# Nanobody variants against a putative allophanate hydrolase subunit

The target, from Escherichia coli putative allophanate hydrolase subunit 1: MQRARCYLIGETAVVLELEPPVTLASQKRIWRLAQRLVDMPNVVEAIPGMNNITVIYVILSRWRWMP

The starting nanobody (VHH), or binder: QVQLQESGGGLVQPGGSLRLSCAASGFTFSDGIMYWVRQAPEKGLEWVSTISEDGITIYYKDSVKGRFTVSRDNAKNTLYLQMNSLKPEDAAQYYCAKLVFYYDEDTDDVGTEVYRGQGTQVTVSS

A model of the two together, with the target as the first chain:
């Protein structure tokens, strides 16, 4: 399992940043990953950017927790 | 599997202090974003604090700002909440929580999961 770096933006948003370089292949990957993330539990929106994804979560009181 | 265990709760008087701990285990690749949340009887789950994986970016619920301090020791996989000037409104079951992202470049598998522990009880009464 590979990880990306995570940055907080406010209470319920996180930026997922992939390791460089930024290429056409990495941009296509970012769009595909955003489409998959938006369908995950607790996620409202996944906004692709340059080699990163901004993920907006539901408010914390609504989170579905792993067992 | 991610496992989280809170400790350090107890009974204190208004104005007192407690230090909560959260031991994390069962993961090998990242310390993720961590949270303190709480739940009082007859209330929903309430966010208290968020701390970034490196411990540098921290947010607090307005009502606890200046009284609570979150910190983490990544070498010990432990999250802390120092609670000072406790009020009756702070009484709750306190949970630590962890947000996990995973991405496997080889399989293009991606996801995000949130975990919490069993909680530790904080009671504030005269």
């Amino acid at each position: 399992m590979q990880r990306a770096r995570c940055y907080l933006i406010g209470e319920t948003a996180v930026v997922l940043e992939l390791e460089p370089p930024v290429t056409l292949a990495s941009q296509k990957r970012i769009w595909r990953l955003a489409q998959r993330l938006v369908d995950m539990p607790n996620v409202v929106e996944a906004i692709p950017g340059m080699n990163n994804i901004t993920v907006i979560y539901v408010i914390l009181s609504r989170w579905r927790w792993m067992p | 599997q991610v496992q989280l265990q809170e400790s350090g709760g107890g009974l204190v008087q208004p104005g007192g202090s407690l230090r909560l701990s959260c031991a994390a285990s069962g993961f090998t690749f990242s310390d993720g974003i961590m949270y303190w949340v709480r739940q009082a009887p007859e209330k929903g789950l309430e966010w208290v604090s968020t701390i970034s994986e490196d411990g540098i970016t921290i947010y607090y619920k307005d009502s606890v700002k200046g009284r609570f301090t979150v910190s983490r020791d990544n070498a010990k996989n432990t999250l802390y909440l120092q609670m000072n000037s406790l009020k009756p409104e702070d009484a709750a079951q306190y949970y630590c929580a962890k947000l996990v992202f995973y991405y496997d470049e080889d399989t293009d598998d991606v996801g995000t999961e949130v975990y919490r522990g069993q909680g530790t009880q904080v009671t504030v009464s005269s």

The site spans target strands bearing Cys6, Leu8 and Tyr57, a helix with Leu33 and Leu37 among Arg29, Arg32 and Arg36, and loops near both ends of the chain. Numbering runs sequentially along each chain and follows no antibody scheme. Nothing here is measured: every structure and outcome is computed.

## 1. D108R and G111N

What is the expected effect of D108R with G111N on binding?

Prediction: Likely impaired relative to the start. In the binder's CDR3, Asp108 forms a salt bridge with target Arg32 and a backbone hydrogen bond to Arg36, while Gly111 grazes target Leu37 and Met40. The variant cannot be placed reliably. An arginine facing this positive helix is plausibly repelled, though losing glycine's flexibility may also matter.

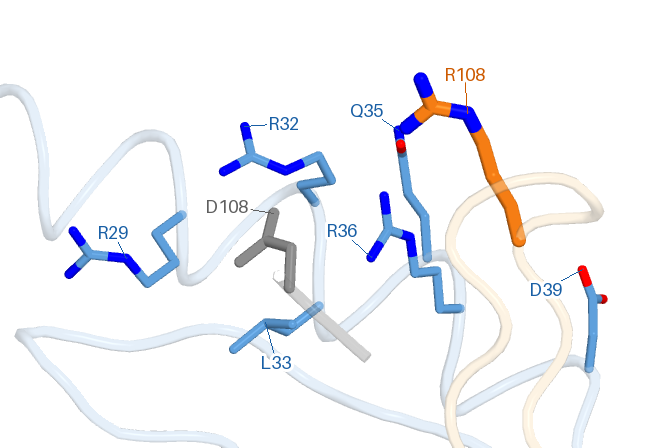
D108R on the earlier pose, with the old side chain gray, the new one orange and target residues, including Arg32 and Arg36, blue. These views use one predicted model apiece and draw its polar contacts as dashes; the text follows the consensus of the predictions, so the two can differ.

## 2. I33Y and V110K

Do I33Y and V110K favor binding or disfavor it?

Prediction: They disfavor it. Ile33 in CDR1 rests against target Cys6, Leu8 and Val14, and Val110 in CDR3 against target Leu33, Arg36 and Leu37. No dependable pose emerges. Tyrosine may crowd the first patch, while lysine would bring charge among leucines and beside an arginine.

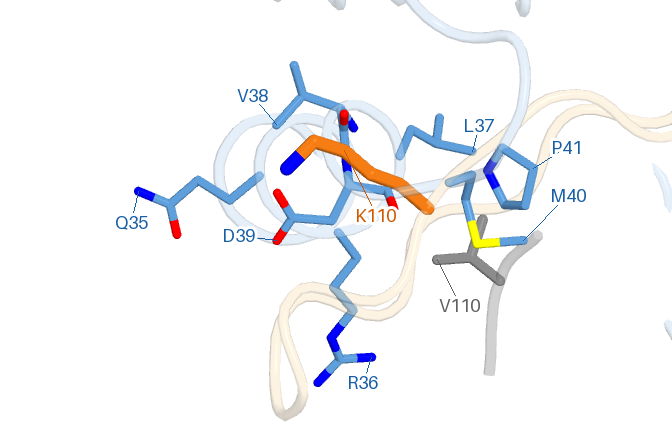
V110K on the earlier pose, near target Arg36 and Leu37.

## 3. E105Y and V114D

Are E105Y and V114D together positive, negative or null for affinity?

Prediction: Positive, most likely, and both CDR3 replacements carry forward. Glu105 only brushes target Gln2 and Arg29. Tyr105 packs against target Gln2, Arg3, Ala4, Leu18 and Glu19, makes a backbone-to-backbone hydrogen bond with Gln2, and bonds to the backbone of Glu19.

Asp114 trades valine's packing on target Trp63 and Trp65, and its backbone bond with Met66, for a salt bridge to Arg62. The pose shifts, bringing binder Tyr35 into a hydrogen bond with target Trp63. The ring at 105 seems to cover unused surface, but neither replacement can take sole credit.

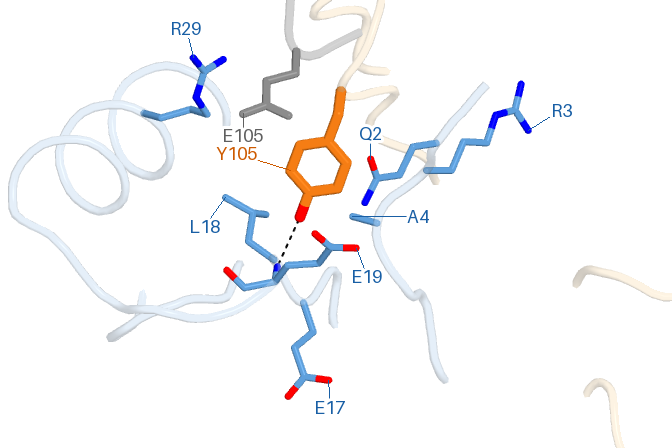
E105Y with target Gln2, Arg3, Ala4, Leu18 and Glu19.

## 4. I33W and Y105V

Do I33W and Y105V reduce binding to the target?

Prediction: Yes, greatly. Binder Ile33 now touches target Leu8, while Tyr105 covers the target's N-terminal patch. The variant has no trustworthy pose. Valine probably lacks tyrosine's reach, and tryptophan may be too large at 33.

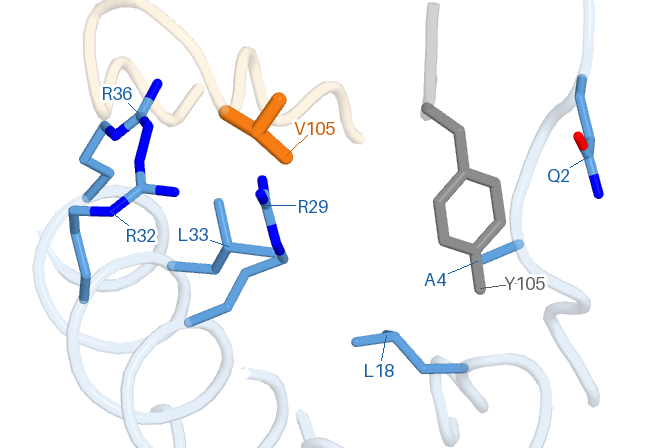
Y105V on the earlier pose, near target Gln2, Ala4 and Leu18.

## 5. Y102L and D106G

How is binding expected to change with Y102L and D106G?

Prediction: Likely much impaired relative to the best design so far. In CDR3, Tyr102 lies against target Arg3, and Asp106 hydrogen-bonds to the backbone of target Gln2. The new contacts are uncertain, but both replacements could loosen the hold on the target's N-terminus.

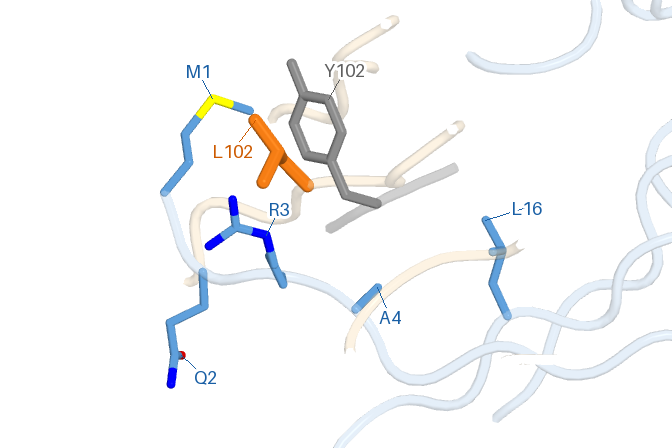
Y102L with target Gln2 and Arg3.

## 6. Y105E and D114P

Is binding favored or disfavored by Y105E with D114P?

Prediction: Strongly disfavored, with no reliable placement. Returning binder position 105 to glutamate removes the ring that covers target Ala4 and Leu18. Proline cannot keep Asp114's salt bridge to target Arg62 and may also strain the CDR3 backbone.

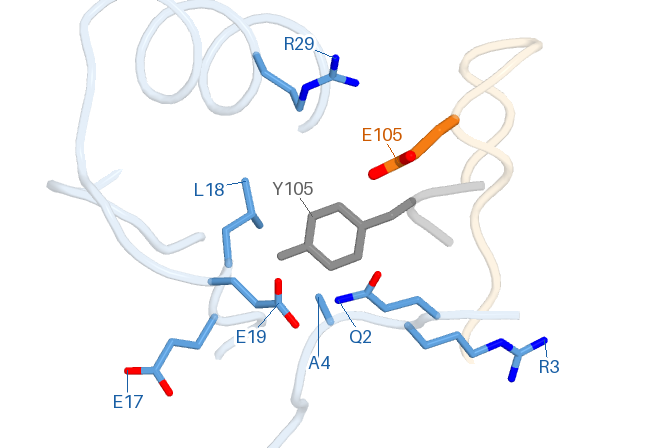
Y105E on the earlier pose, near target Gln2, Leu18 and Glu19.

## 7. I56N

How does I56N rate for affinity: positive, negative or null?

Prediction: Positive, most likely, so Asn56 is kept. Neither isoleucine nor asparagine at this CDR2 position touches the target consistently, and the contacts do not explain the gain.

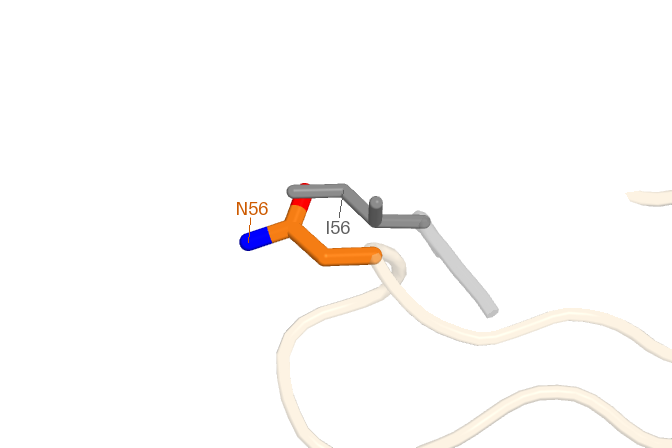
I56N, with no target residue close enough to draw.

## 8. Y102V

Does Y102V reduce binding?

Prediction: Yes, sharply. Binder Tyr102 leans on target Arg3, and valine leaves the pose unresolved. This lone replacement shows that the position matters in its own right. An aromatic face suits arginine's flat, charged group, which may be the reason, though the ring could also support the shape of CDR3.

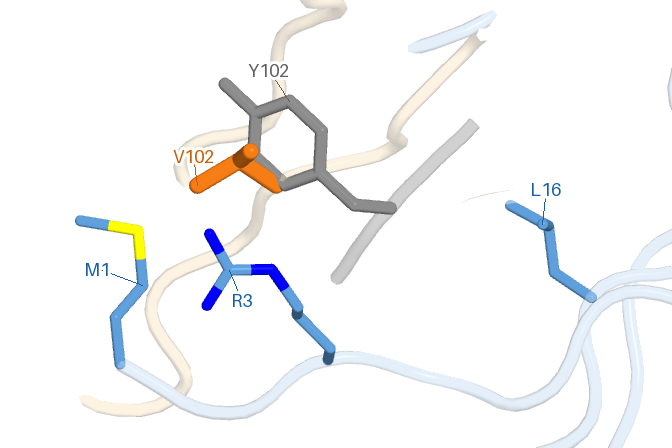
Y102V with target Met1, Arg3 and Leu16.

## 9. Y102M and D109G

What binding outcome is expected from Y102M with D109G?

Prediction: Likely far weaker than the best design so far. The binder loses the ring against target Arg3, along with Asp109, which only skims target Arg36. No clear pose results. Methionine may be as poor a substitute for the ring as valine, but the added glycine could also unsettle CDR3.

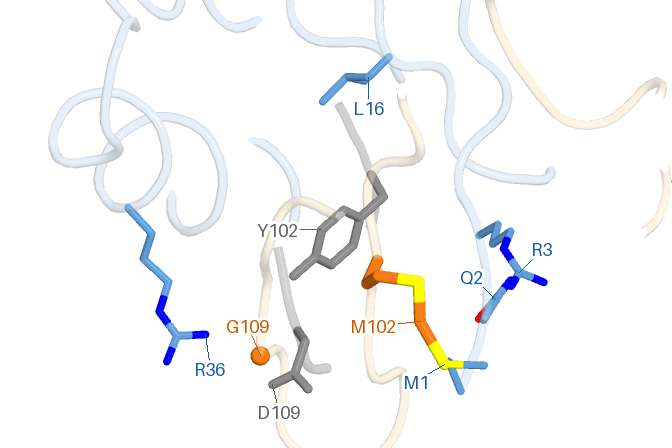
Y102M and D109G with target Arg3 and Arg36.

## 10. Y35E and Y105H

Do Y35E and Y105H favor binding or disfavor it?

Prediction: They disfavor it heavily. Tyr35 in CDR1 packs against target Ile59 and Trp63 and hydrogen-bonds to the latter, a largely nonpolar setting that probably suits glutamate poorly. Histidine may fall short of Tyr105's bond to the backbone of target Glu19. The variant's own contacts cannot be established.

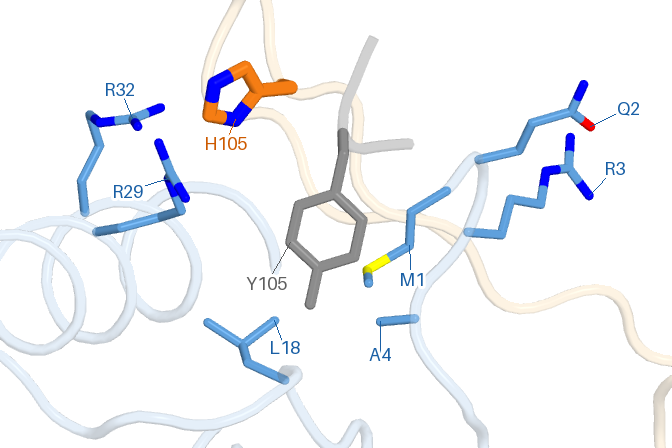
Y105H on the earlier pose, near target Gln2, Ala4 and Leu18.

## 11. E53Q and Y59H

Is the pair E53Q and Y59H positive, negative or null for affinity?

Prediction: Positive, most likely, and both CDR2 replacements are kept. Glu53 hardly reaches target Cys6, Tyr7 and Leu8, whereas Gln53 hydrogen-bonds to the backbone of Cys6, plausibly because its amide can donate a hydrogen where a carboxylate cannot. His59 retains tyrosine's packing on target Leu8, Gly10 and Glu11 but loses the bond to the Ile9 backbone.

Elsewhere, binder Ile33 gains contact with target Tyr7, while binder Asp62 comes near the like-charged target Glu11. Each replacement's share of the gain is unknown.

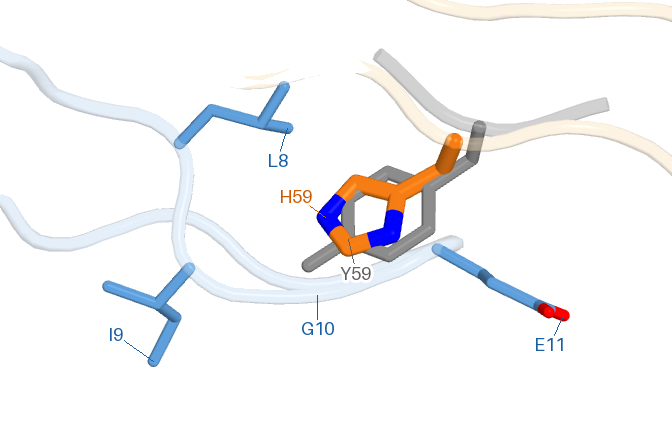
Y59H with target Leu8, Ile9, Gly10 and Glu11.

## 12. Y115W

Does Y115W reduce binding to the target?

Prediction: Yes, it does. Both rings at this CDR3 position sit against target Met66. Binder Thr112 loses its hydrogen bond and packing with target Asn42, although binder Tyr35 and Glu113 gain polar contacts. The larger ring may disturb the loop without finding a new partner of its own.

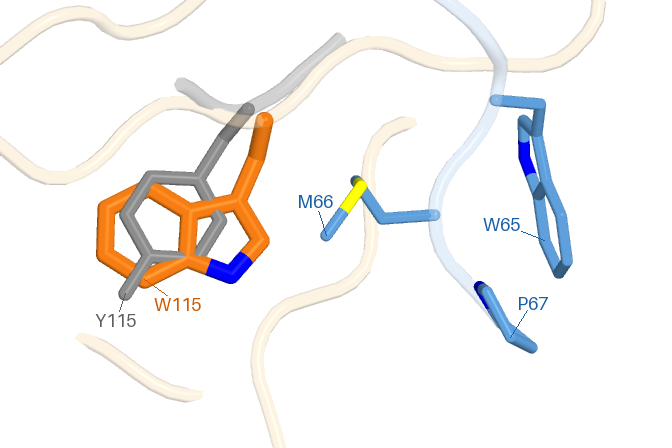
Y115W with target Trp65, Met66 and Pro67.

## 13. T57N

How is T57N expected to compare with the best design so far?

Prediction: Binding is likely impaired. Thr57 in CDR2 packs against target Leu8, and asparagine keeps that contact while adding a hydrogen bond to the Leu8 backbone. However, binder Phe101 parts from target Asn42, and binder Arg116 from target Trp63. The extra bond apparently does not repay these losses.

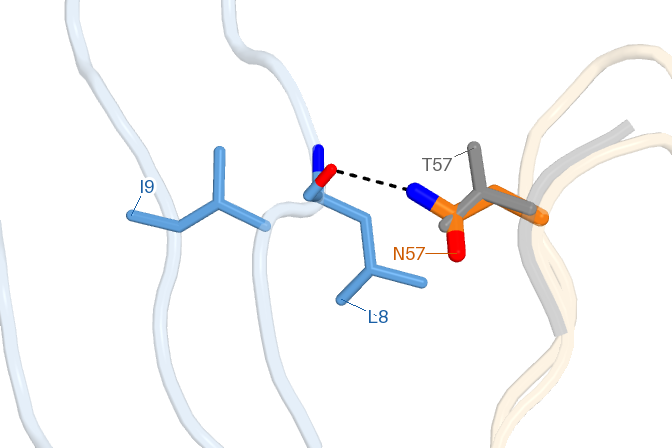
T57N with target Leu8 and Ile9.

## 14. Y105W and T112V

Is binding favored or disfavored by Y105W with T112V?

Prediction: Strongly disfavored. Binder Tyr105 bonds to the backbone of target Glu19, and binder Thr112 touches target Met40 and hydrogen-bonds to Asn42. No convincing pose is found. Both replacements remove a hydroxyl, and tryptophan adds bulk, so either could spoil the fit.

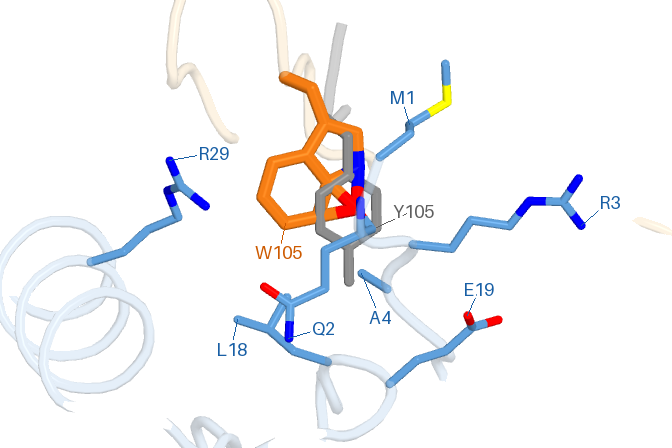
Y105W with target Gln2, Ala4, Leu18 and Glu19.

## 15. S52A and D109E

Are S52A and D109E together positive, negative or null for affinity?

Prediction: Negative, most likely, and by a wide margin. In CDR2, Ala52 settles against target Leu8, which serine only grazes. In CDR3, Glu109 loses aspartate's faint contact with target Arg36. Binder Thr112 again lets go of target Asn42, which may contribute, but these modest changes do not account for so large a drop.

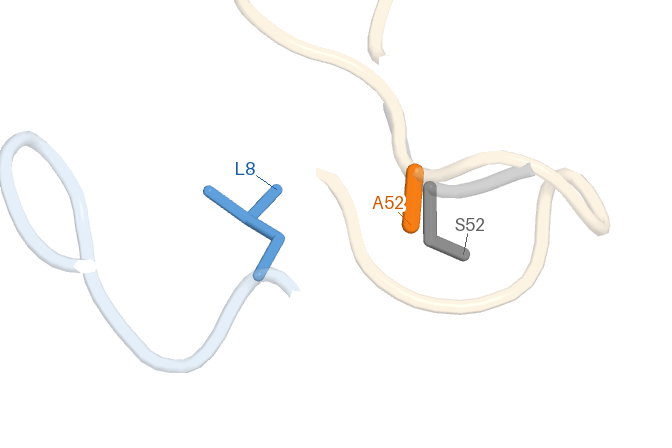
S52A with target Leu8.

## 16. Y115R

Does Y115R reduce binding?

Prediction: Yes, severely. Binder Tyr115 rests on target Met66, which arginine scarcely reaches. Binder Ile33 and Phe101 also lose target Tyr7 and Asn42, respectively. Methionine's nonpolar side chain probably pairs better with a tyrosine ring than with a flexible, charged group.

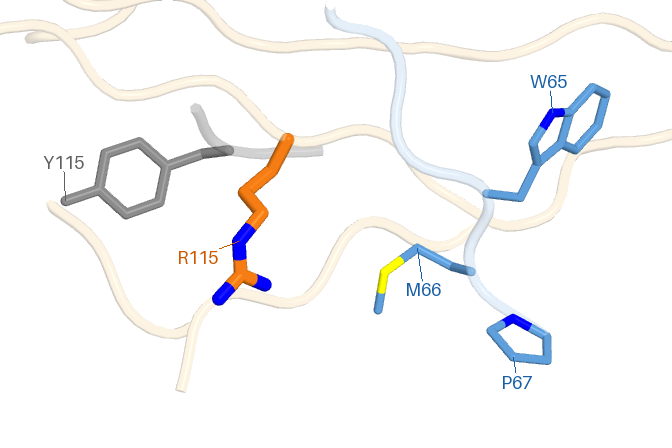
Y115R with target Trp65, Met66 and Pro67.

## 17. S52W

What is the expected effect of S52W on binding?

Prediction: Likely much impaired relative to the best design so far. Binder Ser52 sits at the edge of target Leu8, and with tryptophan the complex cannot be modelled reliably. There may be no room for so large a ring between CDR2 and the target strand.

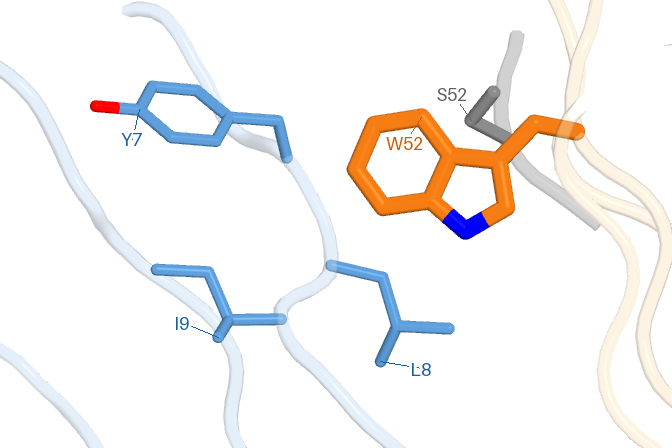
S52W with target Tyr7, Leu8 and Ile9.

## What does this target want from a binder?

The best design overall carries E53Q, I56N, Y59H, E105Y and V114D: QVQLQESGGGLVQPGGSLRLSCAASGFTFSDGIMYWVRQAPEKGLEWVSTISQDGNTIHYKDSVKGRFTVSRDNAKNTLYLQMNSLKPEDAAQYYCAKLVFYYDYDTDDVGTEDYRGQGTQVTVSS

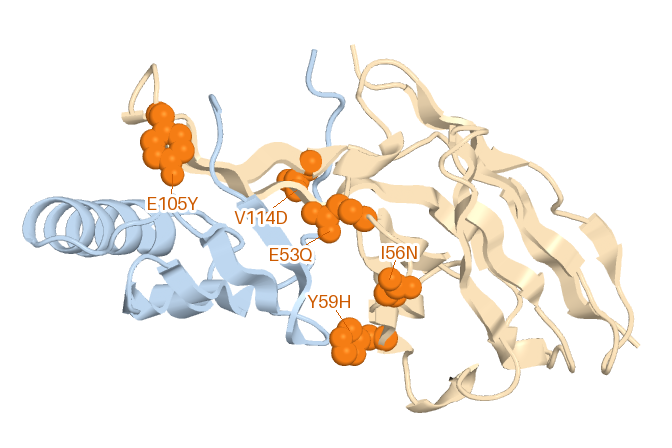
The final complex, with the target pale blue, the binder pale orange and side chains that differ from the start as orange spheres.

This design is predicted to bind far better than the start, and its interface is modelled with confidence.

The predictions favor an aromatic CDR3. Binder Tyr102, Tyr103 and Tyr105 cover the target's N-terminal region, Phe101 lies on target Val14, Val55 and Tyr57, and Tyr115 meets target Met66. Single replacements support tyrosine at 102 and 115, while the evidence at 105 comes from pairs. Along the target helix, the favored design sets acidic Asp108 against Arg32 and Arg36 and nonpolar Val110 against Leu33 and Leu37. Nearby, Thr112 offers a hydroxyl to target Asn42.

Outside CDR3, the favored binder keeps Tyr35 on target Ile59 and Trp63, and lines the stretch from target Cys6 to Glu11 with Ile33, Thr57, His59 and a hydrogen-bond donor at 53.

The predictions disfavor tryptophan at binder positions 52 and 115, arginine at 115, valine at 102 and asparagine at 57. Paired replacements also caution, less conclusively, against large rings at 33, an acid at 35 and positive charges facing the target's arginine-rich helix.